# Edits to a minibinder against uracil-DNA glycosylase

The target is uracil-DNA glycosylase, and the binder is a single chain of 64 residues.

Target sequence: MTITNNSWDALIQREKKKDYLNDLDWALAREYKTKKIYPPKGQIFEALKKTPKENVKVVILGQDPYHGEGQAHGMAFSVNHGVKIPPSLRNMYKELENEYDVPFSRDGNLEDWAKDGVLLLNPILTVEEGKPLSHEKLGWQRFTDEIIDELEKQDQPIVYLLWGSKAR

Starting binder sequence: MELREVAKSFLESLPPNIPLKNAKIRVLEGSEDVIVLELGGKGFKKIIKVTKKKKNKYLIEINV

Folding the sequences together gives this model.
């Protein structure tokens, strides 16, 4: 089973053999069939697809995906092209750029960051439309903890970025 | 790696359109495992704290 077609696939395949992730997979299948779940199923692992394990230089943690239609595409803080900049991304731009008047039309897709070694990771990888943190108990955090544990074993320098006021 | 170099490497990982990428770095205080840096540019200033957690693992905290 090849999810990312990169160095993360070994970890993903290992975790999928465990009961908690099997239970998560079954729960997700029901959720995607019966509810509006974001991101689209094929984009759940987009951050890992775009930033292979050996390329990670910076980790930026979100929380869960944006819960509005058309927003999330599988990278924390990032929105699809043409989507209005959400407050969380606006705040991140303000922290990095010292810019207080971020235009609503600014492109909010952060794929270029991911290609440059920034892992934009939500600890919770799915969400039901309009219901933030609705999937927090499905087992995602155990899975994303394994991602962090794997990064701790890497030889390259890795920076974990924290915002001064956290989750603001 | 020296903590100032960690900060420089972090800034180099940012896309070219991020103003912090061209910031001038000034060390405000430091120890073996922690430094506090001022990142300065045209009309802005940011304070960051770089902490060494263990070999090759670092934490950067950005404050306004």
């Amino acid at each position: 089973m090849t999810i990312t077609n990169n160095s993360w696939d070994a970890l993903i395949q290992r975790e999928k053999k465990k009961d908690y992730l099997n239970d998560l997979d079954w729960a997700l299948a029901r959720e995607y069939k019966t509810k509006k779940i974001y991101p689209p199923k094929g984009q759940i692992f987009e951050a890992l697809k775009k930033t292979p394990k050996e390329n990670v230089k910076v980790v930026i943690l979100g929380q869960d995906p944006y819960h509005g239609e058309g927003q999330a595409h599988g990278m924390a803080f990032s929105v699809n092209h043409g989507v209005k900049i959400p407050p969380s991304l606006r705040n991140m731009y303000k922290e990095l750029e010292n810019e207080y008047d971020v235009p609503f039309s600014r492109d909010g897709n952060l794929e270029d960051w991911a290609k440059d070694g920034v892992l934009l990771l939500n600890p919770i990888l799915t969400v039901e439309e309009g219901k933030p943190l609705s999937h927090e108990k499905l087992g995602w955090q155990r899975f994303t903890d394994e991602i962090i544990d794997e990064l701790e074993k890497q030889d390259q320098p890795i920076v974990y970025l924290l915002w001064g006021s956290k989750a603001r | 790696m020296e903590l100032r170099e960690v900060a420089k490497s972090f800034l180099e990982s940012l896309p070219p359109n991020i103003p912090l990428k061209n910031a001038k770095i000034r060390v405000l205080e430091g120890s073996e495992d922690v430094i506090v840096l001022e990142l300065g540019g045209k009309g802005f200033k940011k304070i960051i704290k770089v902490t060494k957690k263990k070999k090759n693992k670092y934490l950067i905290e950005i404050n306004v």

Every structure and every effect on binding described here was computed by a model, and none has been confirmed by experiment.

## 1. K46E

The first edit, K46E, changed a lysine on strand 3 of the binder. In the starting design, the K46 side chain made hydrogen bonds to the backbone of target residues K94 and E95. The edit swapped its positive charge for a negative one.

The design was predicted to diminish binding, so the starting design remained the working design. E46 made no hydrogen bond and sat near the target's E95, which carries the same charge. Repulsion between the two acids, added to the lost hydrogen bonds, probably explains the drop. Farther along the binder, N56 lost its packing against target Q156, and Y58 lost its packing against P157.

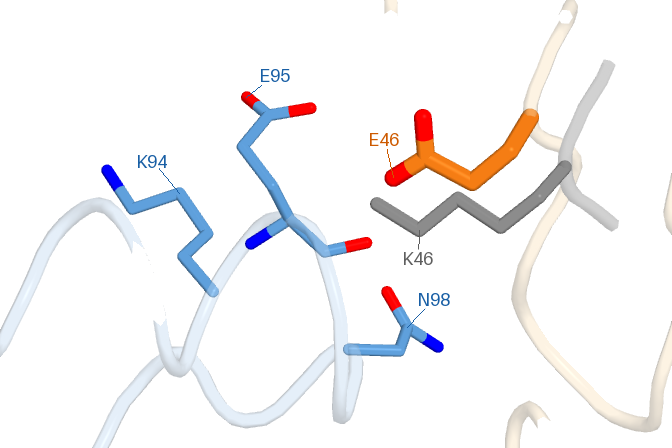
Close-up of K46E, with the old side chain in gray, the new one in orange and target residues K94, E95 and N98 in blue. Only one of the repeated predictions is pictured each time, with dashes for its possible hydrogen bonds; the discussion ignores those that don't recur across predictions.

## 2. K46M

The same strand 3 position was edited again, this time to methionine. K46 still held the backbone of target K94 and E95 through its side chain. Methionine is also long and flexible, but it has no charge and cannot replace those hydrogen bonds.

This edit was predicted to diminish binding greatly, and the working design did not change. M46 rested against target E95 without any polar contact to it. An uncharged, greasy side chain beside an acid is likely a poor trade for a lysine that was hydrogen-bonded there. As with K46E, the binder's N56 and Y58 lost their packing on Q156 and P157.

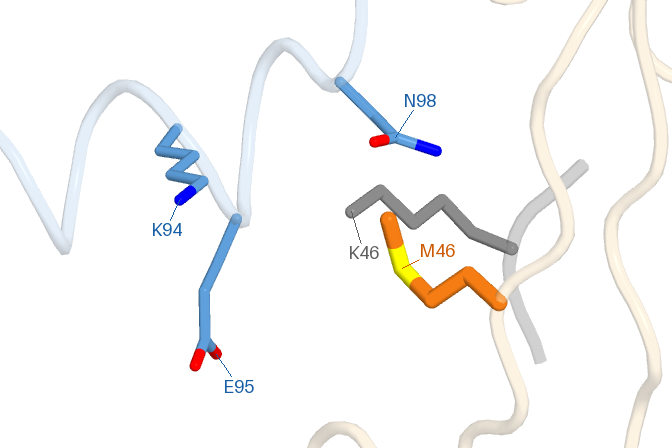
Close-up of K46M, showing the old and new side chains with target residues K94, E95 and N98.

## 3. L20V

L20 sits in the loop that follows the binder's first helix, where its side chain packed against target L96. The edit L20V kept the residue nonpolar but made it shorter.

Binding was predicted to diminish, and the working design stayed as it was. V20 made only marginal contact with L96. The likely reason is size, since valine is one carbon shorter than leucine and filled less of the space beside L96. At the far end of the interface, the binder's I62 also lost its packing on target W163 and its backbone hydrogen bond with G164.

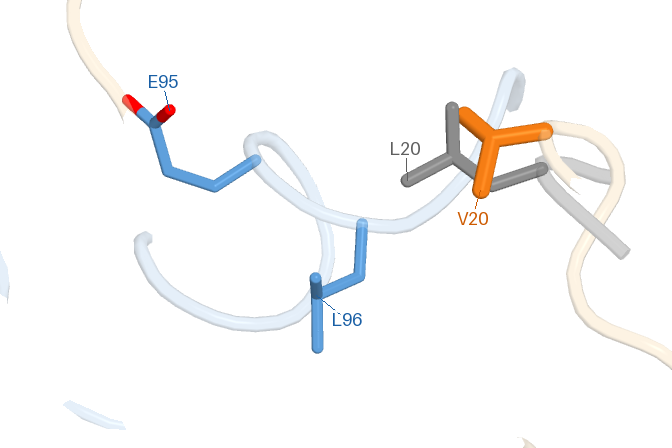
Close-up of L20V, showing the old and new side chains with target residues E95 and L96.

## 4. L20A and K54E

This design carried two edits. L20A shortened the same loop leucine further, down to a single methyl group, where L20 had packed on target L96. K54E reversed the charge of a strand 3 lysine that had formed a salt bridge with target E152.

Together the edits were predicted to diminish binding, and the pair was not kept. A20 hardly reached L96, and E54 faced E152 with a matching negative charge. Lost nonpolar contact and charge repulsion are both plausible causes, but the design does not show how much each contributed. The binder's N56 also lost its packing on target Q156.

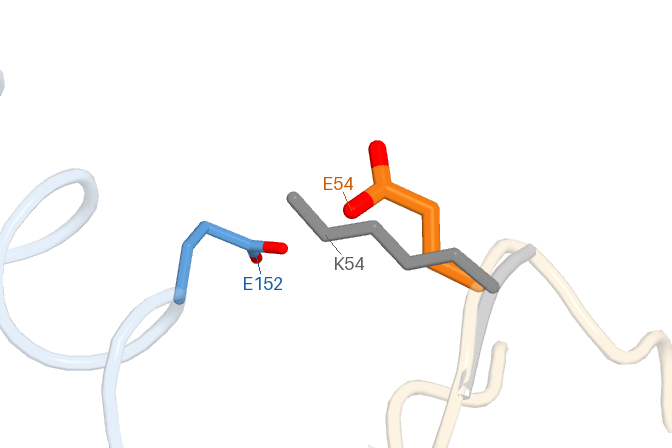
Close-up of K54E, showing the old and new side chains with target residue E152.

## 5. S13T

S13 lies on helix 1 of the binder. Its small side chain made only slight contact with target residues K57, V58, D116 and V118. The edit S13T kept the hydroxyl group and added a methyl.

The design was predicted to boost binding, and with S13T it became the working design. T13 packed against K57 and V58 of the target, where serine had only grazed them. The added methyl probably supplied the nonpolar surface that serine lacked. Elsewhere, the binder's E61 gained packing on target L162.

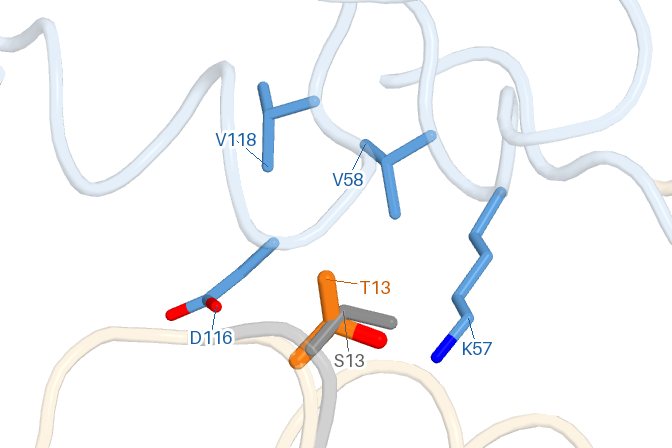
Close-up of S13T, showing the old and new side chains with target residues K57, V58, D116 and V118.

## 6. L59F and N63R

Two edits were made near the end of the binder. L59F replaced a strand 4 leucine that packed on target Y160 and L162 with a larger aromatic residue. N63R put a long, positively charged side chain in the closing loop, where N63 had made slight contact with target G164.

The pair was predicted to leave binding about the same, so the S13T design was retained. F59 packed on the same two residues as leucine had, while R63 settled on nothing in the target. Similar nonpolar contact at position 59 may account for the flat result. The binder's K46 also gained packing on target N98.

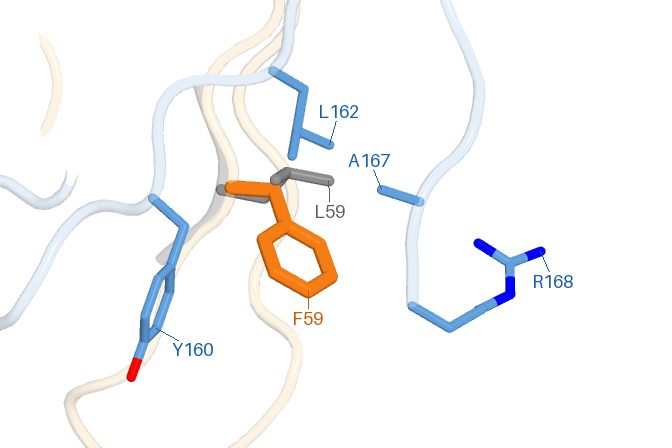
Close-up of L59F, showing the old and new side chains with target residues Y160, L162, A167 and R168.

## 7. K46S and N56F

This design paired K46S on strand 3 with N56F in the loop leading into strand 4. K46 had hydrogen bonds from its side chain to the backbone of target K94 and E95. N56 had one to the backbone of D155, packed on Q156 and P157, and shared a backbone-to-backbone hydrogen bond with I158.

Binding was predicted to diminish greatly, and neither edit was carried forward. S46 held no lasting contact with the target. F56 kept its packing on P157 and its backbone bond with I158, but lost the hydrogen bond to D155 and the packing on Q156. The binder's K57 gained a hydrogen bond to the backbone of target Q156. Two polar side-chain anchors disappeared at once, which may explain the size of the drop, though the loss cannot be divided between them.

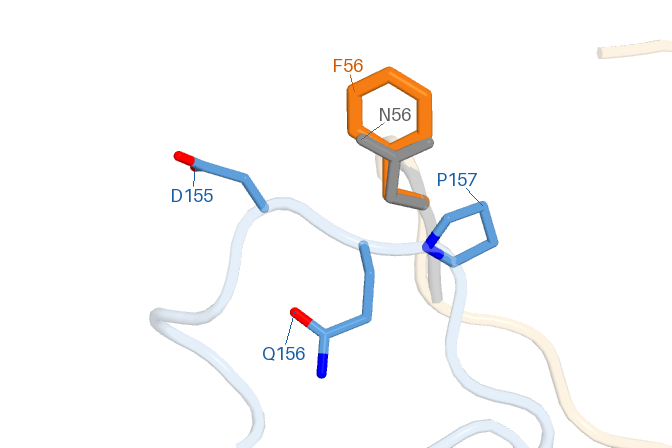
Close-up of N56F, showing the old and new side chains with target residues D155, Q156 and P157.

## 8. G40R and L59S

G40R placed a charged side chain on strand 2, at a position with no lasting target contact. L59S returned to strand 4, where L59 packed on target Y160 and L162, and replaced it with a small polar residue.

The pair was predicted to boost binding, and both edits entered the working design alongside S13T. R40 still touched nothing in the target. S59 kept its packing on L162 but lost Y160. The contacts therefore do not explain the gain, and neither edit can be credited with it alone.

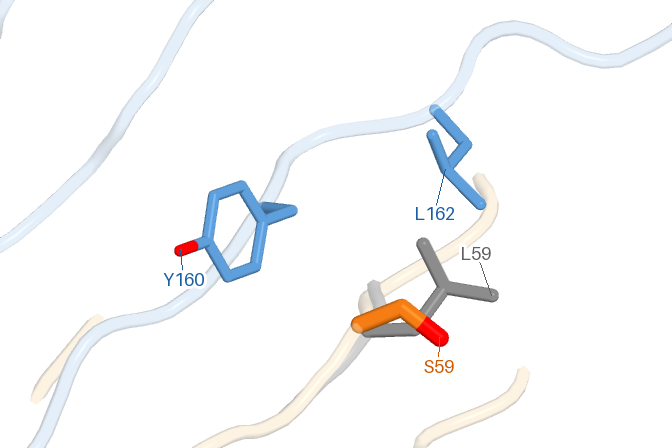
Close-up of L59S, showing the old and new side chains with target residues Y160 and L162.

## 9. K46L

K46L put a branched nonpolar residue at the strand 3 position. In the working design, the K46 side chain hydrogen-bonded to the backbone of target E95 and packed on E97.

The edit was predicted to diminish binding, and K46 was kept. L46 made only faint contact with target E95 and L96. Some nonpolar contacts appeared elsewhere: the binder's L14 packed on L96 and W113, and I62 packed on L96. In exchange, P19 lost its packing on E97, and I62 lost a backbone hydrogen bond with L162. The new greasy contacts probably did not make up for the polar hold that lysine had provided.

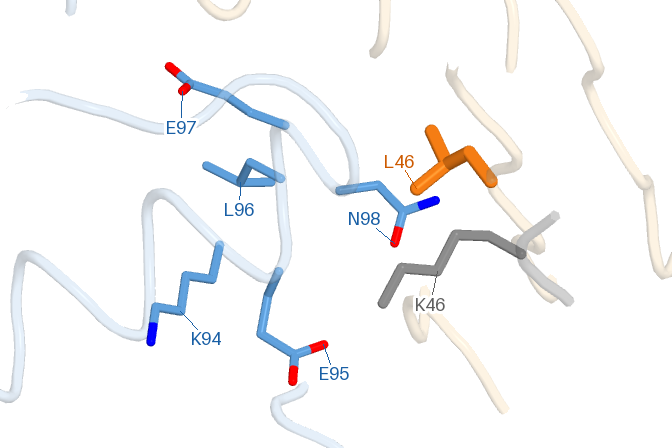
Close-up of K46L, showing the old and new side chains with target residues K94, E95, L96, E97 and N98.

## 10. I60F

I60 is in the middle of strand 4. Its side chain packed on target V159 and L161, while its backbone hydrogen-bonded with that of Y160 and L162. I60F exchanged it for a bulkier aromatic residue.

Binding was predicted to diminish greatly, so the isoleucine stayed. F60 kept the backbone bonds and the packing on V159 but lost L161. The strand pairing survived at this residue, so the trouble probably lay with the side chain, whose ring may be too large for the space isoleucine filled. The binder's K57 gained packing on target Y160.

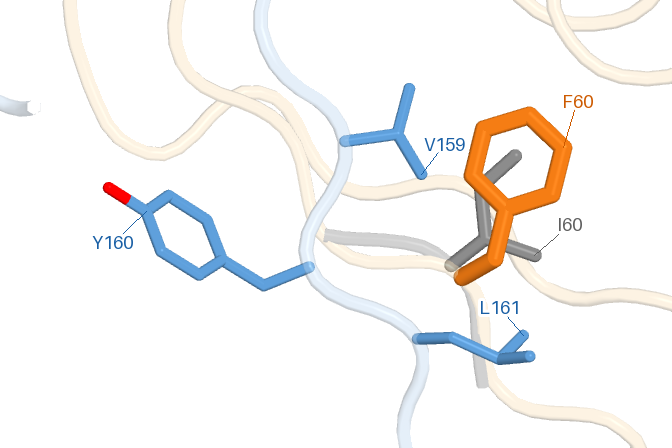
Close-up of I60F, showing the old and new side chains with target residues V159, Y160 and L161.

## 11. K54A

K54A removed most of a strand 3 side chain. K54 had packed on target E152 and formed a salt bridge with it.

Predicted binding was essentially unchanged, and the working design kept its lysine. A54 made no lasting contact with the target. The salt bridge therefore appears to add little here, perhaps because losing a charge pair also spares both partners the cost of giving up water.

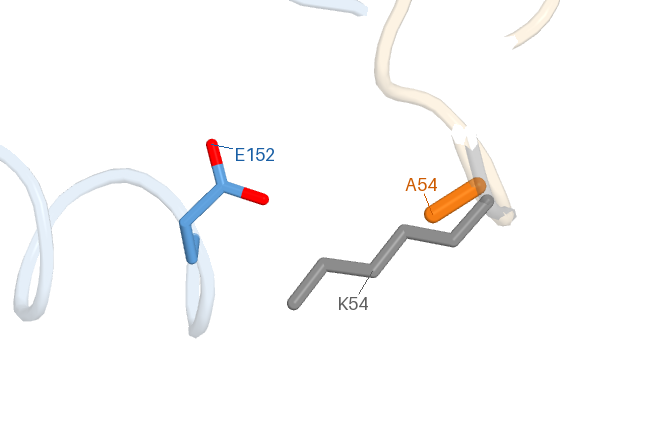
Close-up of K54A, showing the old and new side chains with target residue E152.

## 12. I62L

I62L moved the branch point of a nonpolar side chain near the end of strand 4. I62 had packed on target L161, with backbone hydrogen bonds to L162 and G164.

The edit was predicted to make no real difference, and I62 was retained. L62 packed on L96 and W163 as well as L161, but the backbone bond with G164 was gone. Wider nonpolar contact may have been offset by that lost bond.

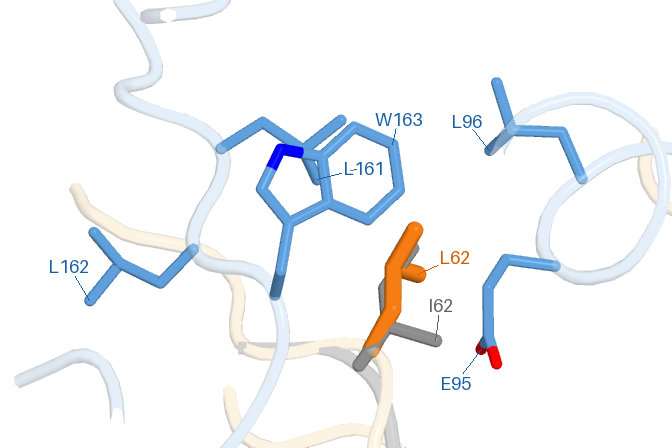
Close-up of I62L, showing the old and new side chains with target residues E95, L96, L161, L162 and W163.

## 13. N56S

N56S shortened the polar residue in the loop before strand 4. The N56 side chain hydrogen-bonded to the backbone of target D155 and packed on D155, Q156 and P157. Its backbone also bonded with that of I158.

Binding was predicted to stay about level, and the edit was not adopted. S56 kept only the backbone bond with I158. The side-chain contacts of N56 thus seem to matter little, provided that the residue in its place is small and polar.

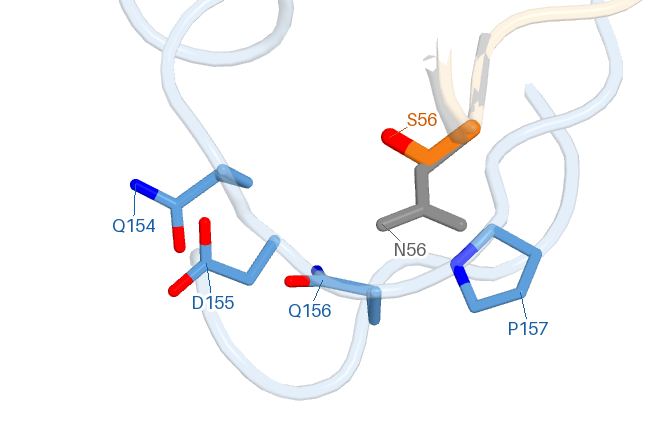
Close-up of N56S, showing the old and new side chains with target residues Q154, D155, Q156 and P157.

## 14. K57Q

K57Q removed a positive charge at the start of the binder's strand 4. K57 had packed on target E152 and I158 and hydrogen-bonded through its side chain to the backbone of Q154.

The prediction showed no meaningful change in binding, and the working design stood. Q57 hydrogen-bonded to the backbone of L151 and to Y160, and still packed on E152. One set of polar contacts had replaced another, which may be why little changed. The binder's Y58 also gained packing on target V159.

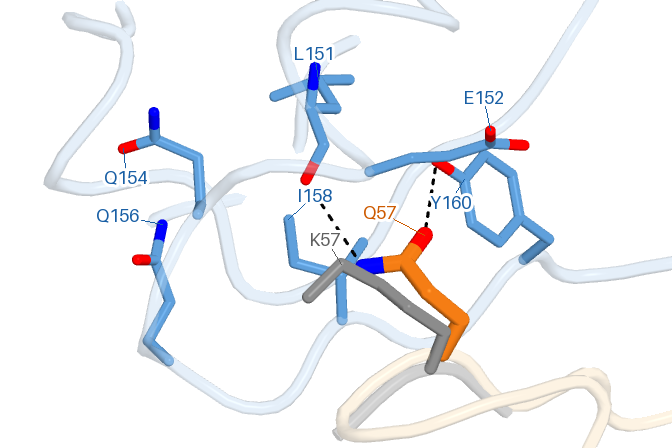
Close-up of K57Q, showing the old and new side chains with target residues L151, E152, Q154, Q156, I158 and Y160.

## 15. P16D

P16 sits in the loop after helix 1 and had no lasting contact with the target. P16D replaced this rigid, nonpolar residue with an acid.

The design was predicted to boost binding, and P16D joined S13T, G40R and L59S in the working design. D16 did not touch the target either. The one contact gained was nearby, where the binder's I18 packed on target W113. The edit may have acted indirectly through the loop, but the contacts do not establish how.

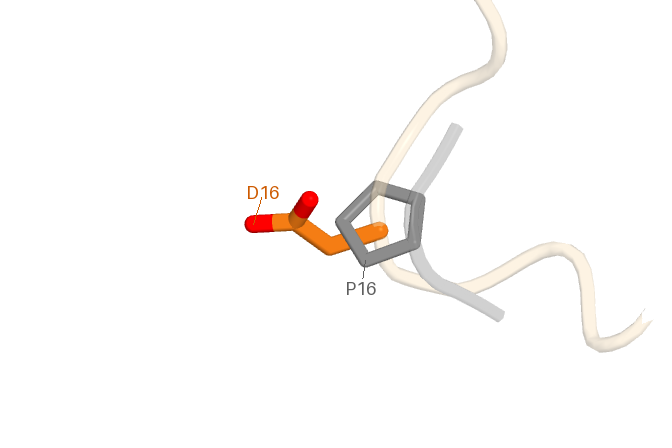
Close-up of P16D, showing the old and new side chains, with no target residue close enough to be drawn.

## 16. P15K

P15K changed the neighboring loop residue, whose nonpolar ring packed on target W113. Lysine is longer, flexible and charged.

This edit was predicted to diminish binding, and P15 was kept. K15 had no lasting contact with the target. The binder's L14 took up packing on W113, and N17 both packed on target E97 and hydrogen-bonded to it. Meanwhile, I18 lost its packing on Y93 and W113. Losing nonpolar contact with the aromatic residues probably outweighed the new contacts.

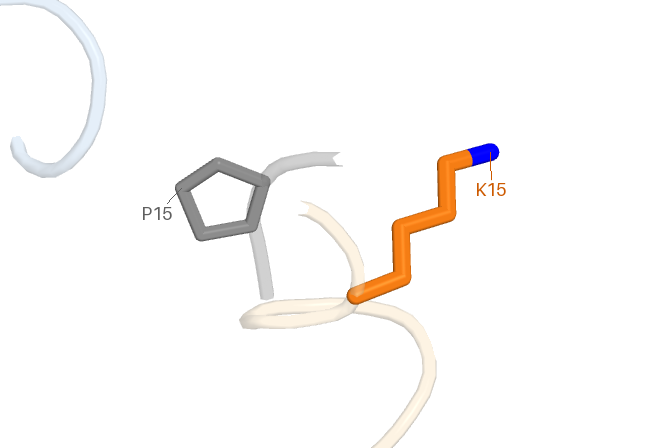
Close-up of P15K, with the old binder laid onto the new pose and no target residue close enough to be drawn.

## 17. K57Q, with D16 in place

K57Q was tried again, now on the working design that included P16D. K57 made the same contacts as before: packing on target E152 and I158, and a side-chain hydrogen bond to the backbone of Q154.

Once more, binding was predicted to hold steady, and K57 remained. Q57 again bonded to the backbone of L151 and to Y160, and packed on E152. Y58 gained V159, while the binder's I18 lost its packing on L96. The same exchange of polar contacts is the likeliest reason for the same result.

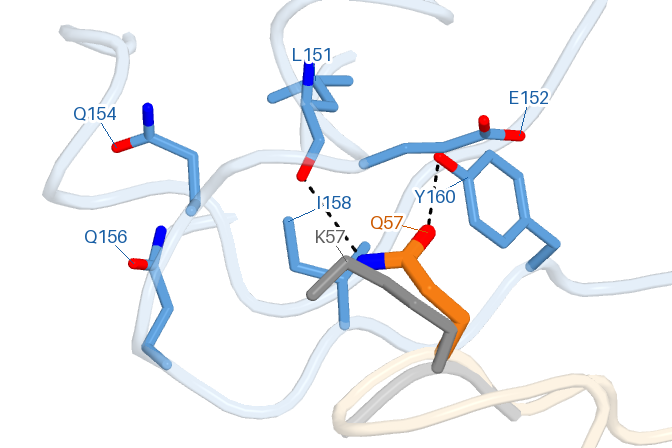
Close-up of K57Q in the later working design, showing the old and new side chains with target residues L151, E152, Q154, Q156, I158 and Y160.

## 18. L14A and K53R

L14A trimmed a loop leucine that made slight contact with target W113. K53R, on strand 3, kept the positive charge but changed the side chain that had hydrogen-bonded to the backbone of target R168.

Together they were predicted to diminish binding greatly, and both were set aside. Neither A14 nor R53 held a lasting contact, although the binder's Y58 gained packing on V159. The lost hydrogen bond may have contributed, but these few contacts do not account for so large a drop, and the two edits cannot be separated.

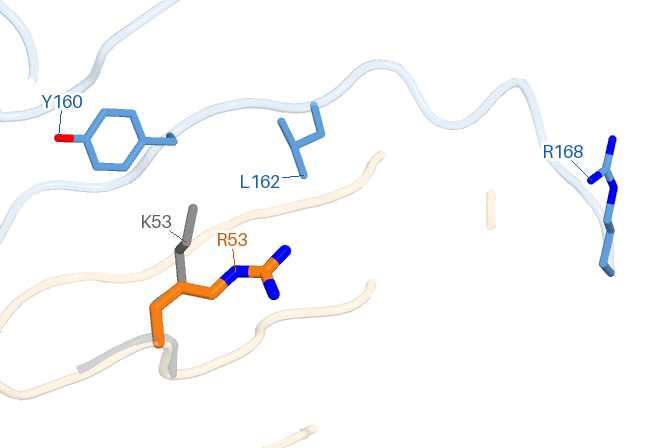
Close-up of K53R, showing the old and new side chains with target residues Y160, L162 and R168.

## 19. N63P

N63P changed the residue just after strand 4. In the working design, N63 hydrogen-bonded to target E95.

The edit was predicted to have no clear effect, and N63 stayed. P63 packed on E95 instead of bonding to it, and the binder's I62 gained packing on target W163. This added nonpolar contact may have balanced the lost hydrogen bond.

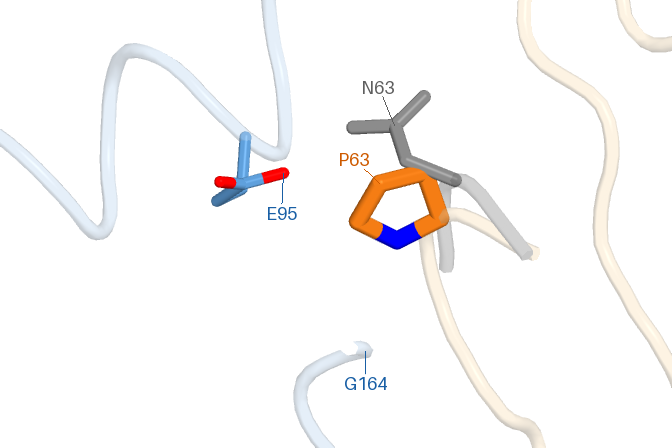
Close-up of N63P, showing the old and new side chains with target residues E95 and G164.

## The final design

The best design overall was the working design reached with P16D. It carries S13T, P16D, G40R and L59S, and is predicted to bind far better than the starting design.

Final binder sequence: MELREVAKSFLETLPDNIPLKNAKIRVLEGSEDVIVLELRGKGFKKIIKVTKKKKNKYSIEINV

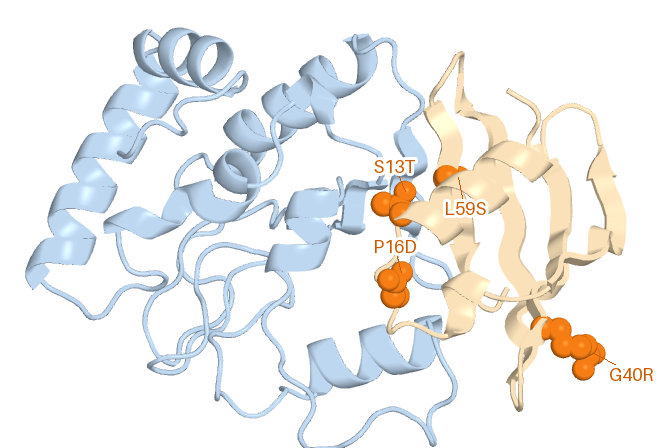
The whole final complex, with the target in pale blue, the binder in pale orange and the side chains that differ from the start as orange spheres.

## What this target wants from a binder

The predictions favor a lysine at binder position 46, where its side chain can hydrogen-bond to the target backbone around K94 to E97, beside the acids E95 and E97. Glutamate, methionine and leucine each weakened predicted binding there, and serine did so in company with N56F. Both acidic and greasy replacements are best avoided.

The nonpolar contacts need side chains of the right size. Leucine is favored at position 20 against target L96, since valine alone was worse and alanine was worse alongside K54E. Isoleucine is favored over phenylalanine at position 60, against V159 and L161. Position 15 favors proline over a charged lysine beside W113, and threonine at position 13 covers V58 better than serine.

Several positions are forgiving. K54A, N56S, K57Q, I62L and N63P each left predicted binding about the same, so the polar contacts at the E152 and D155 end seem replaceable. That tolerance does not clear K54E or N56F, which were tried only in combination with other edits.

Some lessons remain open. Serine at position 59 is favored together with R40, but their effects were never separated. D16 helped without touching the target. L14 and K53 are safest left alone, because changing both brought a large predicted loss that cannot be assigned to either.